# Shaping a nanobody against a DUF3006 protein

How does a binder fit a surface where charged and greasy side chains lie side by side? This site on a DUF3006 domain-containing protein from Eubacteriales mixes basic and hydrophobic residues along a helix, with acidic residues on nearby strands. Covering nonpolar atoms is generally favorable, but taking water away from a charge is costly unless a partner replaces it.

Target sequence: MKDAYIVDRKEGEYYILEAPSGEMINVHESEVHMSPKDGDVLYKKENKYYYSKEMTKQRKNDIKELMKGIWVE

The starting design, a 117-residue nanobody (VHH): QLQLVESGGGLVQAGGSMRLSCAASGFSSFTVFGWHRQAPGKQRELVAKIFDDTTDYDDSVKGRFTISRDNTKNTVYLQMNSLKVEDTAVYYCAAFEFLHNRIEEYWGQGTQVTVSS

Backbone model:
């Protein structure tokens, strides 16, 4: 899904999210539902952010595939 | 904040066993952890890596080394069996955080493993 935001971390009252563009944005915790954990994937709806179990699972699968391709590290 | 601290290295006889530990604080469950090693005069090389339930190993250690993670202790382990003199190196714990289009990497200080004949 093209509206995936990745939780990088929480600093104080703000979540630091990586937007689909790769830009890091600061979002106040009042705009973020259910206190997601670092690495969770959120979708944006009506200026609020919601945890996506499906996109989070897909991100895990994507990392497993990238792990196979990054052996030259 | 984010820290990797290795322990468990030392001197061991060839054919012996040793377990390395890496205390990993501040990392998410979306982090790929790895063990690398650097022998004197050589480049650092990957030994093993782990993400979620997936592991992978360099061919030189396959069948002898096992990487594992204890999520309750935030600790990554490397169990080394049937050690050879050529396994002598400084062993580093590494963490790789995957973002949309980049990987951020973190390294521990290293722990010496010396295998004597």
């Amino acid at each position: 899904m093209k509206d995936a935001y990745i939780v990088d971390r929480k600093e104080g009252e703000y979540y630091i999210l990586e937007a689909p563009s790769g830009e890091m944005i600061n979002v106040h915790e009042s705009e973020v539902h259910m206190s997601p954990k670092d690495g969770d994937v959120l979708y944006k709806k009506e200026n609020k952010y919601y945890y996506s179990k499906e996109m989070t699972k897909q991100r895990k699968n994507d990392i497993k595939e990238l792990m196979k391709g990054i052996w030259v590290e | 904040q984010l820290q990797l601290v290795e322990s468990g290295g030392g001197l061991v006889q060839a054919g012996g066993s040793m377990r390395l530990s890496c205390a990993a604080s501040g990392f998410s469950s979306f982090t790929v952890f790895g063990w690398h090693r650097q022998a004197p005069g050589k480049q650092r090389e990957l030994v093993a890596k782990i993400f979620d339930d997936t592991t992978d190993y360099d061919d030189s250690v396959k069948g002898r080394f096992t990487i594992s993670r204890d999520n309750t202790k935030n600790t990554v382990y490397l169990q080394m069996n049937s050690l050879k003199v050529e396994d002598t190196a400084v062993y580093y714990c590494a963490a790789f955080e995957f973002l949309h289009n980049r990987i951020e990497e973190y390294w521990g200080q290293g722990t010496q493993v010396t295998v004597s004949s």

All structures and outcomes here are computed predictions, untested by experiment. Numbering runs sequentially along each chain and follows no antibody scheme. Each design is made from the running best and compared with it, and its replacements are carried forward only if predicted binding improves.

## CDR1, CDR2 and the target helix

Would F30D hurt the binder's grip on the target?

Result: No, predicted binding holds steady. In CDR1, Phe30 lies against the target's Gly39, Thr56, Arg59, Lys60 and Ile63. Aspartate covers less of this patch but forms salt bridges with Arg59 and Lys60, so charge pairing may compensate for lost packing.

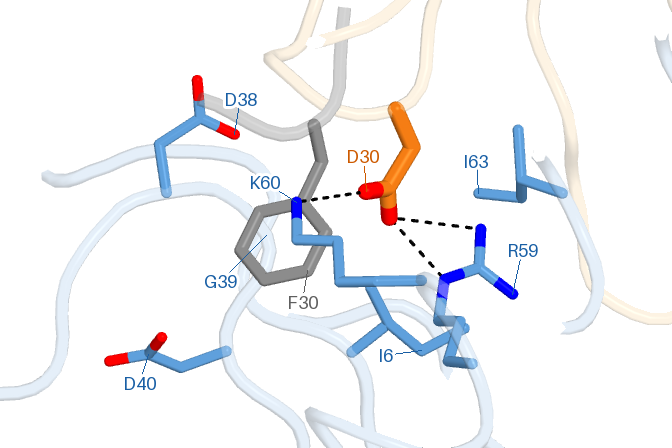
F30D near target Gly39, Arg59, Lys60 and Ile63, with the old side chain gray, the new one orange and target residues blue. These views use one predicted model apiece and draw its polar contacts as dashes; only those that persist from model to model count as bonds in the text.

Is T54E tolerated without loss of affinity?

Result: Yes, computed affinity is about the same. This CDR2 position exchanges contact with target Met67 for contact with Lys64, without forming a salt bridge. The trade appears even.

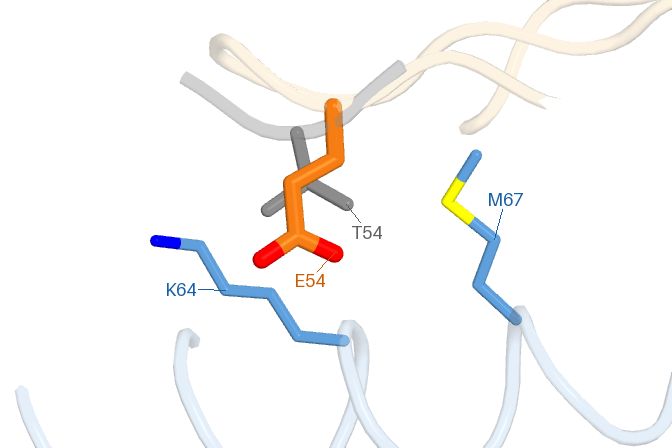
T54E beside target Lys64 and Met67.

What consequence does I50A have for binding?

Result: Essentially none is predicted. Ile50 in CDR2 only grazes target Met67, as does alanine, so trimming it takes little from the interface.

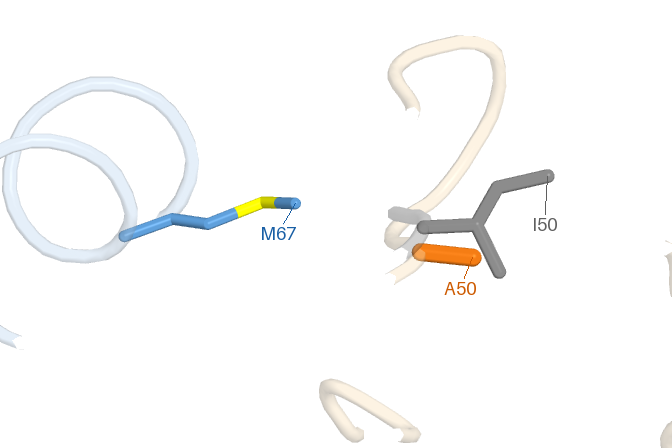
I50A with target Met67.

Would D52L loosen the binder's hold?

Result: No, binding is expected to stay level. Asp52 in CDR2 forms a salt bridge with target Lys64, whereas leucine rests against Lys60. Either the bridge adds little or the new packing offsets its loss.

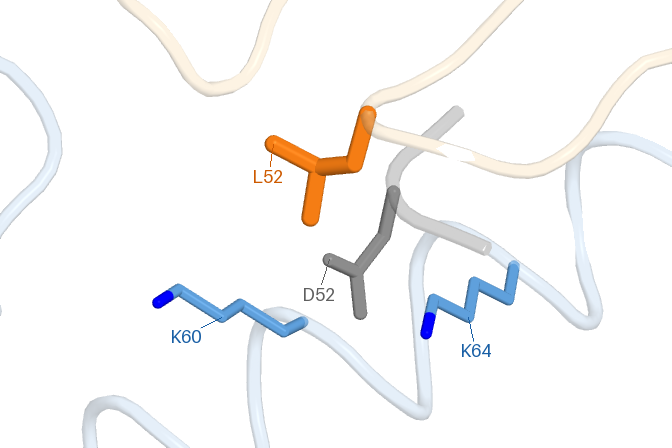
D52L near target Lys60 and Lys64.

Is F51Y+F98L tolerated without loss of affinity?

Result: No, predicted affinity falls. Phe51 in CDR2 covers target Lys60, Ile63, Lys64 and Met67. Phe98 in CDR3 meets target Ile63, Leu66 and Ile70, and its backbone hydrogen-bonds to Arg59. The design has no reliably modelled pose, so its new contacts are unknown, and neither replacement can be blamed alone.

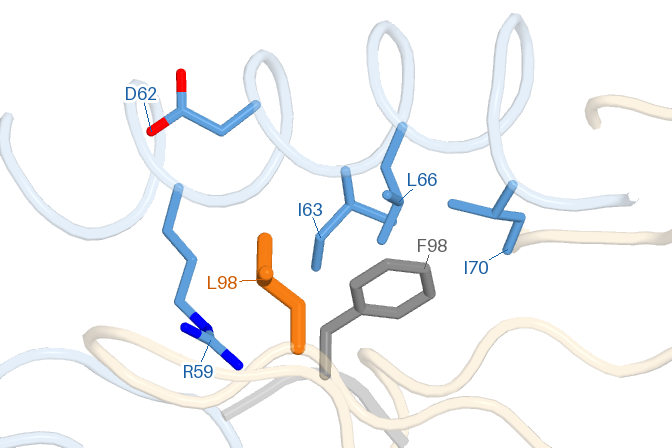
F98L with target Arg59, Ile63, Leu66 and Ile70.

What does F51Q do to binding?

Result: Modelled binding becomes weaker. A polar amide replaces the ring that lies along the target helix. The new pose is uncertain, but poorer hydrophobic cover for target Ile63 and Met67 is a plausible cause.

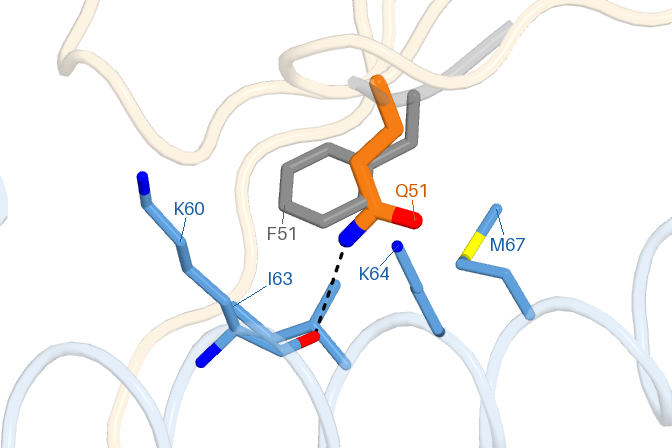
F51Q with target Lys60, Ile63, Lys64 and Met67.

Would D53G hurt the binder's grip?

Result: No, the predicted grip is much the same. Glycine removes a CDR2 salt bridge to target Lys64, and binder Thr54 loses touch with target Met67. Binder Asp52 also pairs with that lysine, which may make the second bridge dispensable. The starting design remains the running best.

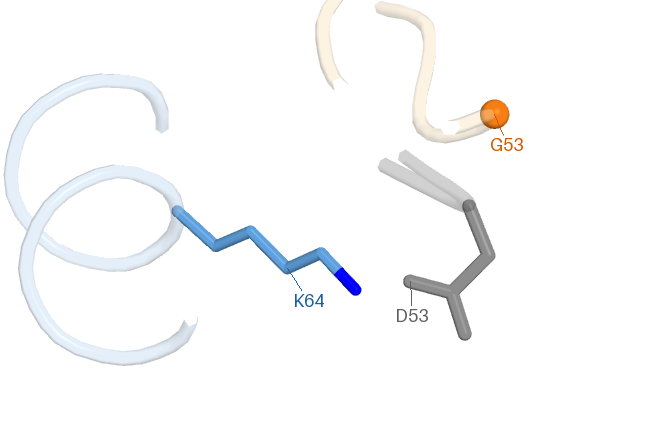
D53G beside target Lys64.

## CDR3 and the target strands

Is H100V+N101R tolerated without loss of affinity?

Result: Yes, predicted affinity is about unchanged. His100 in CDR3 contacts target Ile6, Glu18 and Pro20, and its backbone hydrogen-bonds to Glu18. Valine keeps only the packing against Ile6 and Glu18. However, binder Arg101 now bonds to Glu18 through its own backbone and touches target Gly22, where Asn101 hardly reaches the target. One replacement may be compensating for the other.

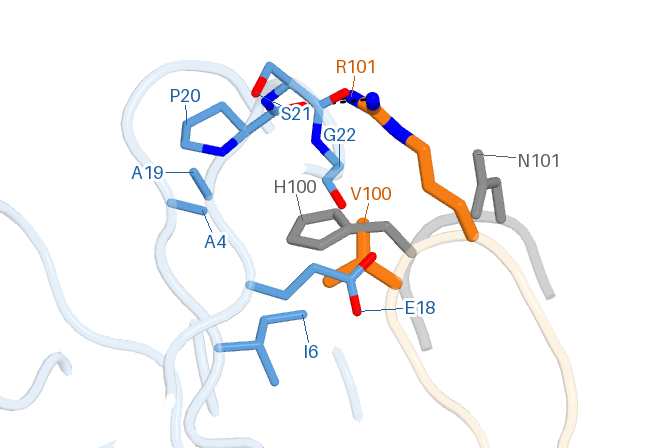
H100V+N101R among target Ile6, Glu18, Pro20 and Gly22.

## Around target Met67 and Glu18

What consequence does D56I+L99M have for binding?

Result: Predicted binding becomes stronger. Asp56 in CDR2 has no lasting contact, but isoleucine reaches target Met67 and Lys68. In CDR3, Met99 settles against target Glu18, which Leu99 only brushes, and binder His100 gains a hydrogen bond to the backbone of target Ala19. Both replacements add packing, so the credit cannot be divided. This design becomes the running best.

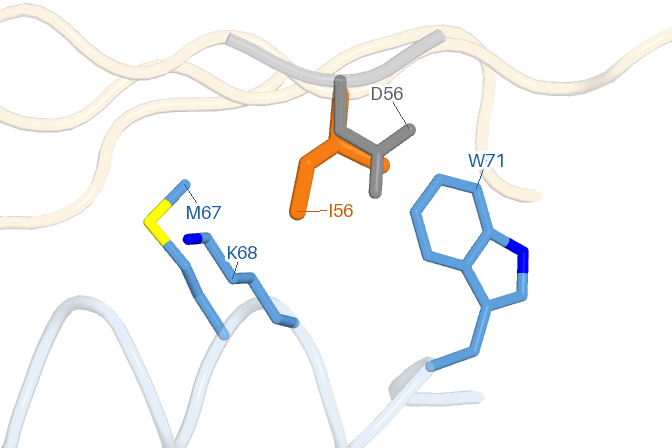
D56I near target Met67, Lys68 and Trp71.

Would T54V weaken the binder's hold?

Result: No, it is predicted to improve it. Valine has a methyl in place of threonine's hydroxyl, and it contacts both target Lys64 and Met67. Threonine touches only Met67, and the earlier glutamate only Lys64, so spanning both with a nonpolar group probably helps. T54V joins the running best.

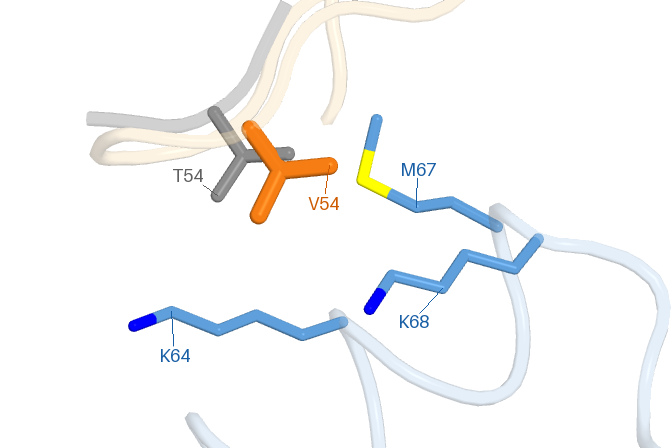
T54V beside target Lys64, Met67 and Lys68.

Is F51H tolerated without loss of affinity?

Result: No, computed affinity drops sharply. Histidine still meets target Ile63, Lys64 and Met67 but loses Lys60. Together with F51Q, this suggests that the patch needs a large nonpolar face, which a smaller, polar ring cannot supply.

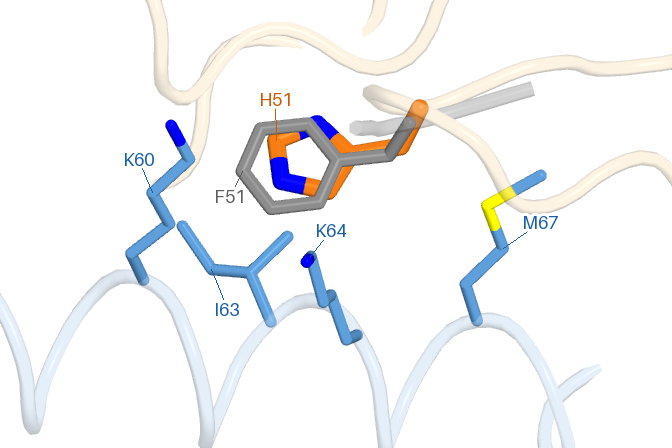
F51H against target Lys60, Ile63, Lys64 and Met67.

## The patch around target Ile6 and Pro20

What consequence does H100F have for binding?

Result: Predicted binding weakens. In the running best, His100 sits against target Ala4, Ile6, Glu18 and Pro20. It hydrogen-bonds to the backbone of Ala4, while its own backbone bonds to Glu18. Phenylalanine keeps the packing and adds target Ala19 but loses both bonds, apparently a poor exchange.

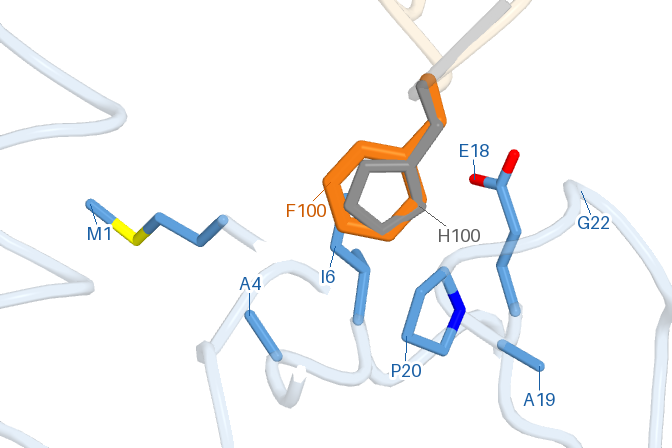
H100F among target Ala4, Ile6, Glu18, Ala19 and Pro20.

Would H100L hurt the binder's grip?

Result: Yes, it is expected to weaken binding. Leucine preserves the backbone bond to target Glu18 but gives up Ala4 and Pro20. Its side chain cannot hydrogen-bond and probably fits this patch less closely than a flat ring.

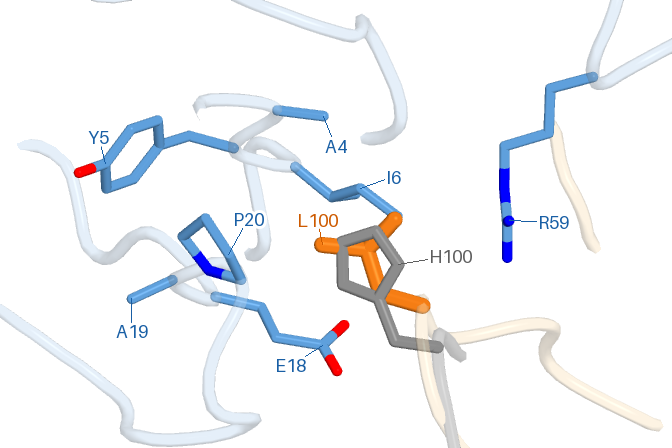
H100L near target Ala4, Ile6, Glu18 and Pro20.

Is H100R tolerated without loss of affinity?

Result: No, modelled affinity is lower. Arginine hydrogen-bonds to the backbones of target Ala4 and Ala19, though packing against Ala4 disappears. Elsewhere, the binder gains contacts with target Ile70 and Trp71, while its Arg102 loses a salt bridge to target Glu18. These mixed changes do not clearly explain the decline.

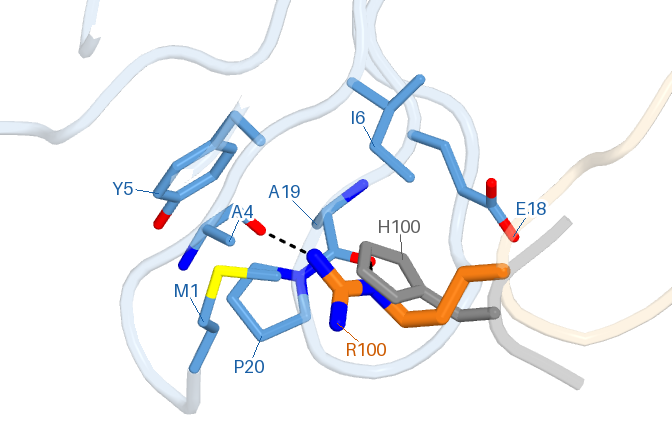
H100R with target Ala4, Ile6, Glu18, Ala19 and Pro20.

## CDR1 beside target Asp38 and Gly39

What does F30Y do to binding?

Result: Computed binding becomes weaker. Tyrosine keeps most of Phe30's partners but loses target Thr56. Its hydroxyl may disturb the seating of the ring, without the compensating salt bridges that aspartate makes here.

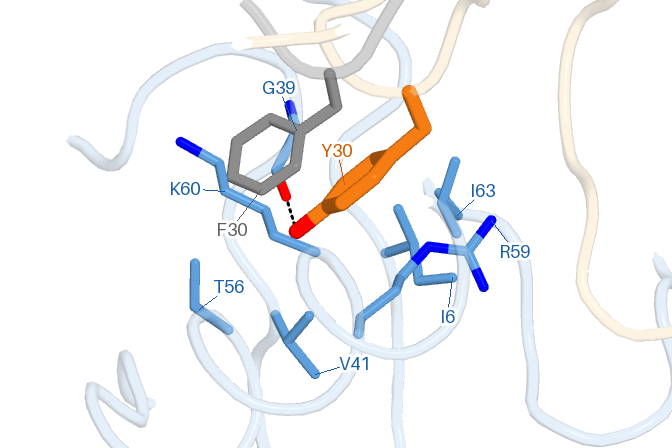
F30Y among target Gly39, Thr56, Arg59, Lys60 and Ile63.

Would S28V loosen the binder's hold?

Result: Yes, a weaker hold is predicted. Ser28 in CDR1 rests against target Asp38, while valine finds no stable partner and binder Phe27 takes over that contact. The salt bridge from binder Arg102 is also lost. A small polar side chain may suit this acidic neighbor better.

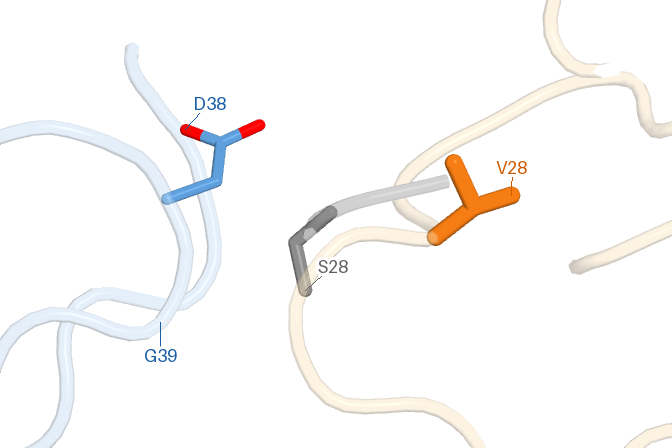
S28V near target Asp38 and Gly39.

Is F30S+D52Y tolerated without loss of affinity?

Result: No, the predicted loss is large. Serine trades Phe30's broad packing for a hydrogen bond to target Arg59. Binder Tyr52 still touches target Lys60 but loses the packing and salt bridge with Lys64. The binder also shifts on the target, bringing its Phe96 against target Trp71. Removing the ring is a plausible cause, since D52L is tolerated, but neither replacement is tested alone.

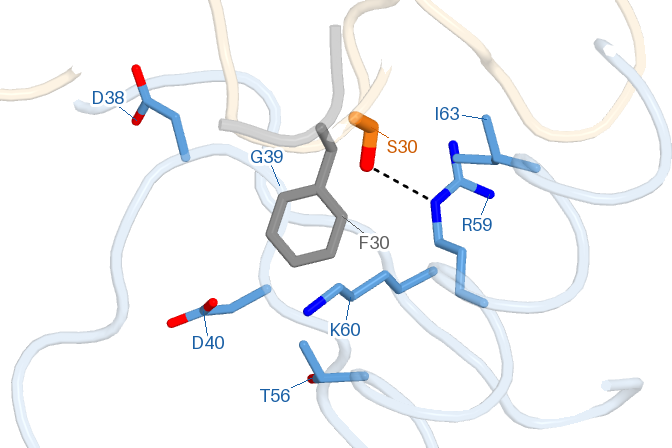
F30S with target Gly39, Thr56, Arg59, Lys60 and Ile63.

## CDR3 at target Glu18 and Trp71

What consequence does M99H have for binding?

Result: Modelled binding becomes stronger. Histidine keeps methionine's contact with target Glu18 and adds a hydrogen bond, probably making it a better partner for the carboxylate. Binder Arg102 loses its salt bridge here too, so that loss alone is a poor explanation for the earlier declines. M99H is carried into the running best.

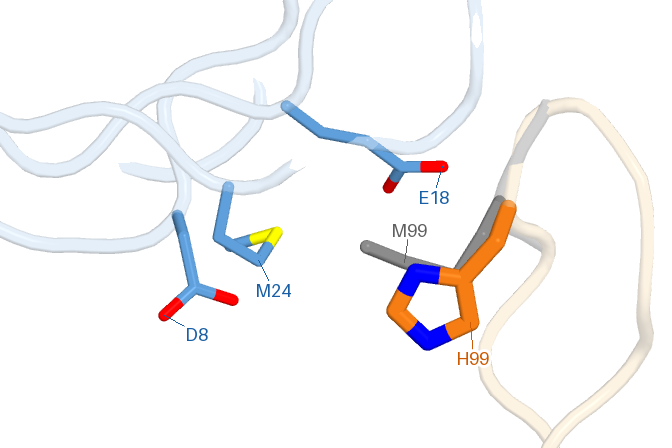
M99H near target Asp8, Glu18 and Met24.

Would F96A hurt the binder's grip?

Result: No, it is predicted to improve it. Phe96 in CDR3 makes no consistent contact, yet the smaller alanine touches target Trp71. Binder Val32 and His36 also gain contact with that tryptophan, and Val32 reaches target Ile70. Removing the ring seems to make room for the target's large side chain. The replacement is kept.

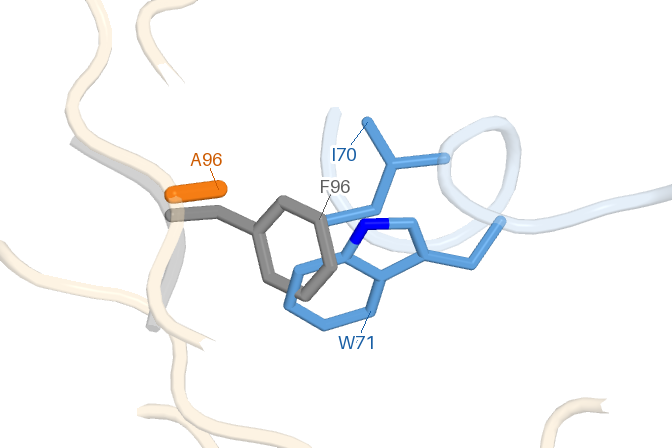
F96A beside target Ile70 and Trp71.

## The whole interface

The best design overall carries T54V+D56I+F96A+L99H, with position 99 changed by way of methionine. It is predicted to bind far better than the start, and its interface is modelled with confidence.

Final sequence: QLQLVESGGGLVQAGGSMRLSCAASGFSSFTVFGWHRQAPGKQRELVAKIFDDVTIYDDSVKGRFTISRDNTKNTVYLQMNSLKVEDTAVYYCAAAEFHHNRIEEYWGQGTQVTVSS

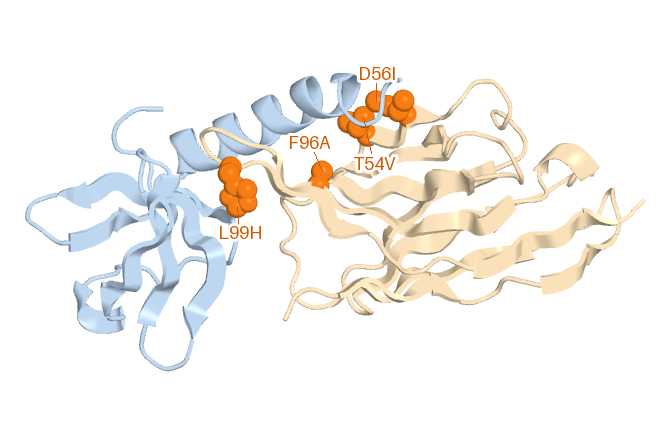
The final complex, with the target pale blue, the binder pale orange and side chains that differ from the start as orange spheres.

## What this target wants from a binder

Along the target helix, the predictions favor nonpolar cover. Binder Phe51 is the clearest case, and Phe30 and Phe98 join it around target Ile63, although Phe98 is never changed alone. Binder Val54 and Ile56 extend the cover over target Met67, with the benefit of Ile56 seen only in a pair. The salt bridges from binder Asp52 and Asp53 appear individually dispensable.

Toward the strands, the predictions favor side chains that both pack and hydrogen-bond: binder His99 against target Glu18, and binder His100 beside target Ala4, Ile6 and Pro20. They also favor serine over valine at binder position 28, and a small residue at 96 that leaves space for target Trp71.

The predictions argue against polar replacements at binder position 51, and against phenylalanine, leucine or arginine at 100, where valine is tolerated in the company of Arg101. At position 30, aspartate is an even trade, but tyrosine and the F30S+D52Y combination are both expected to weaken binding.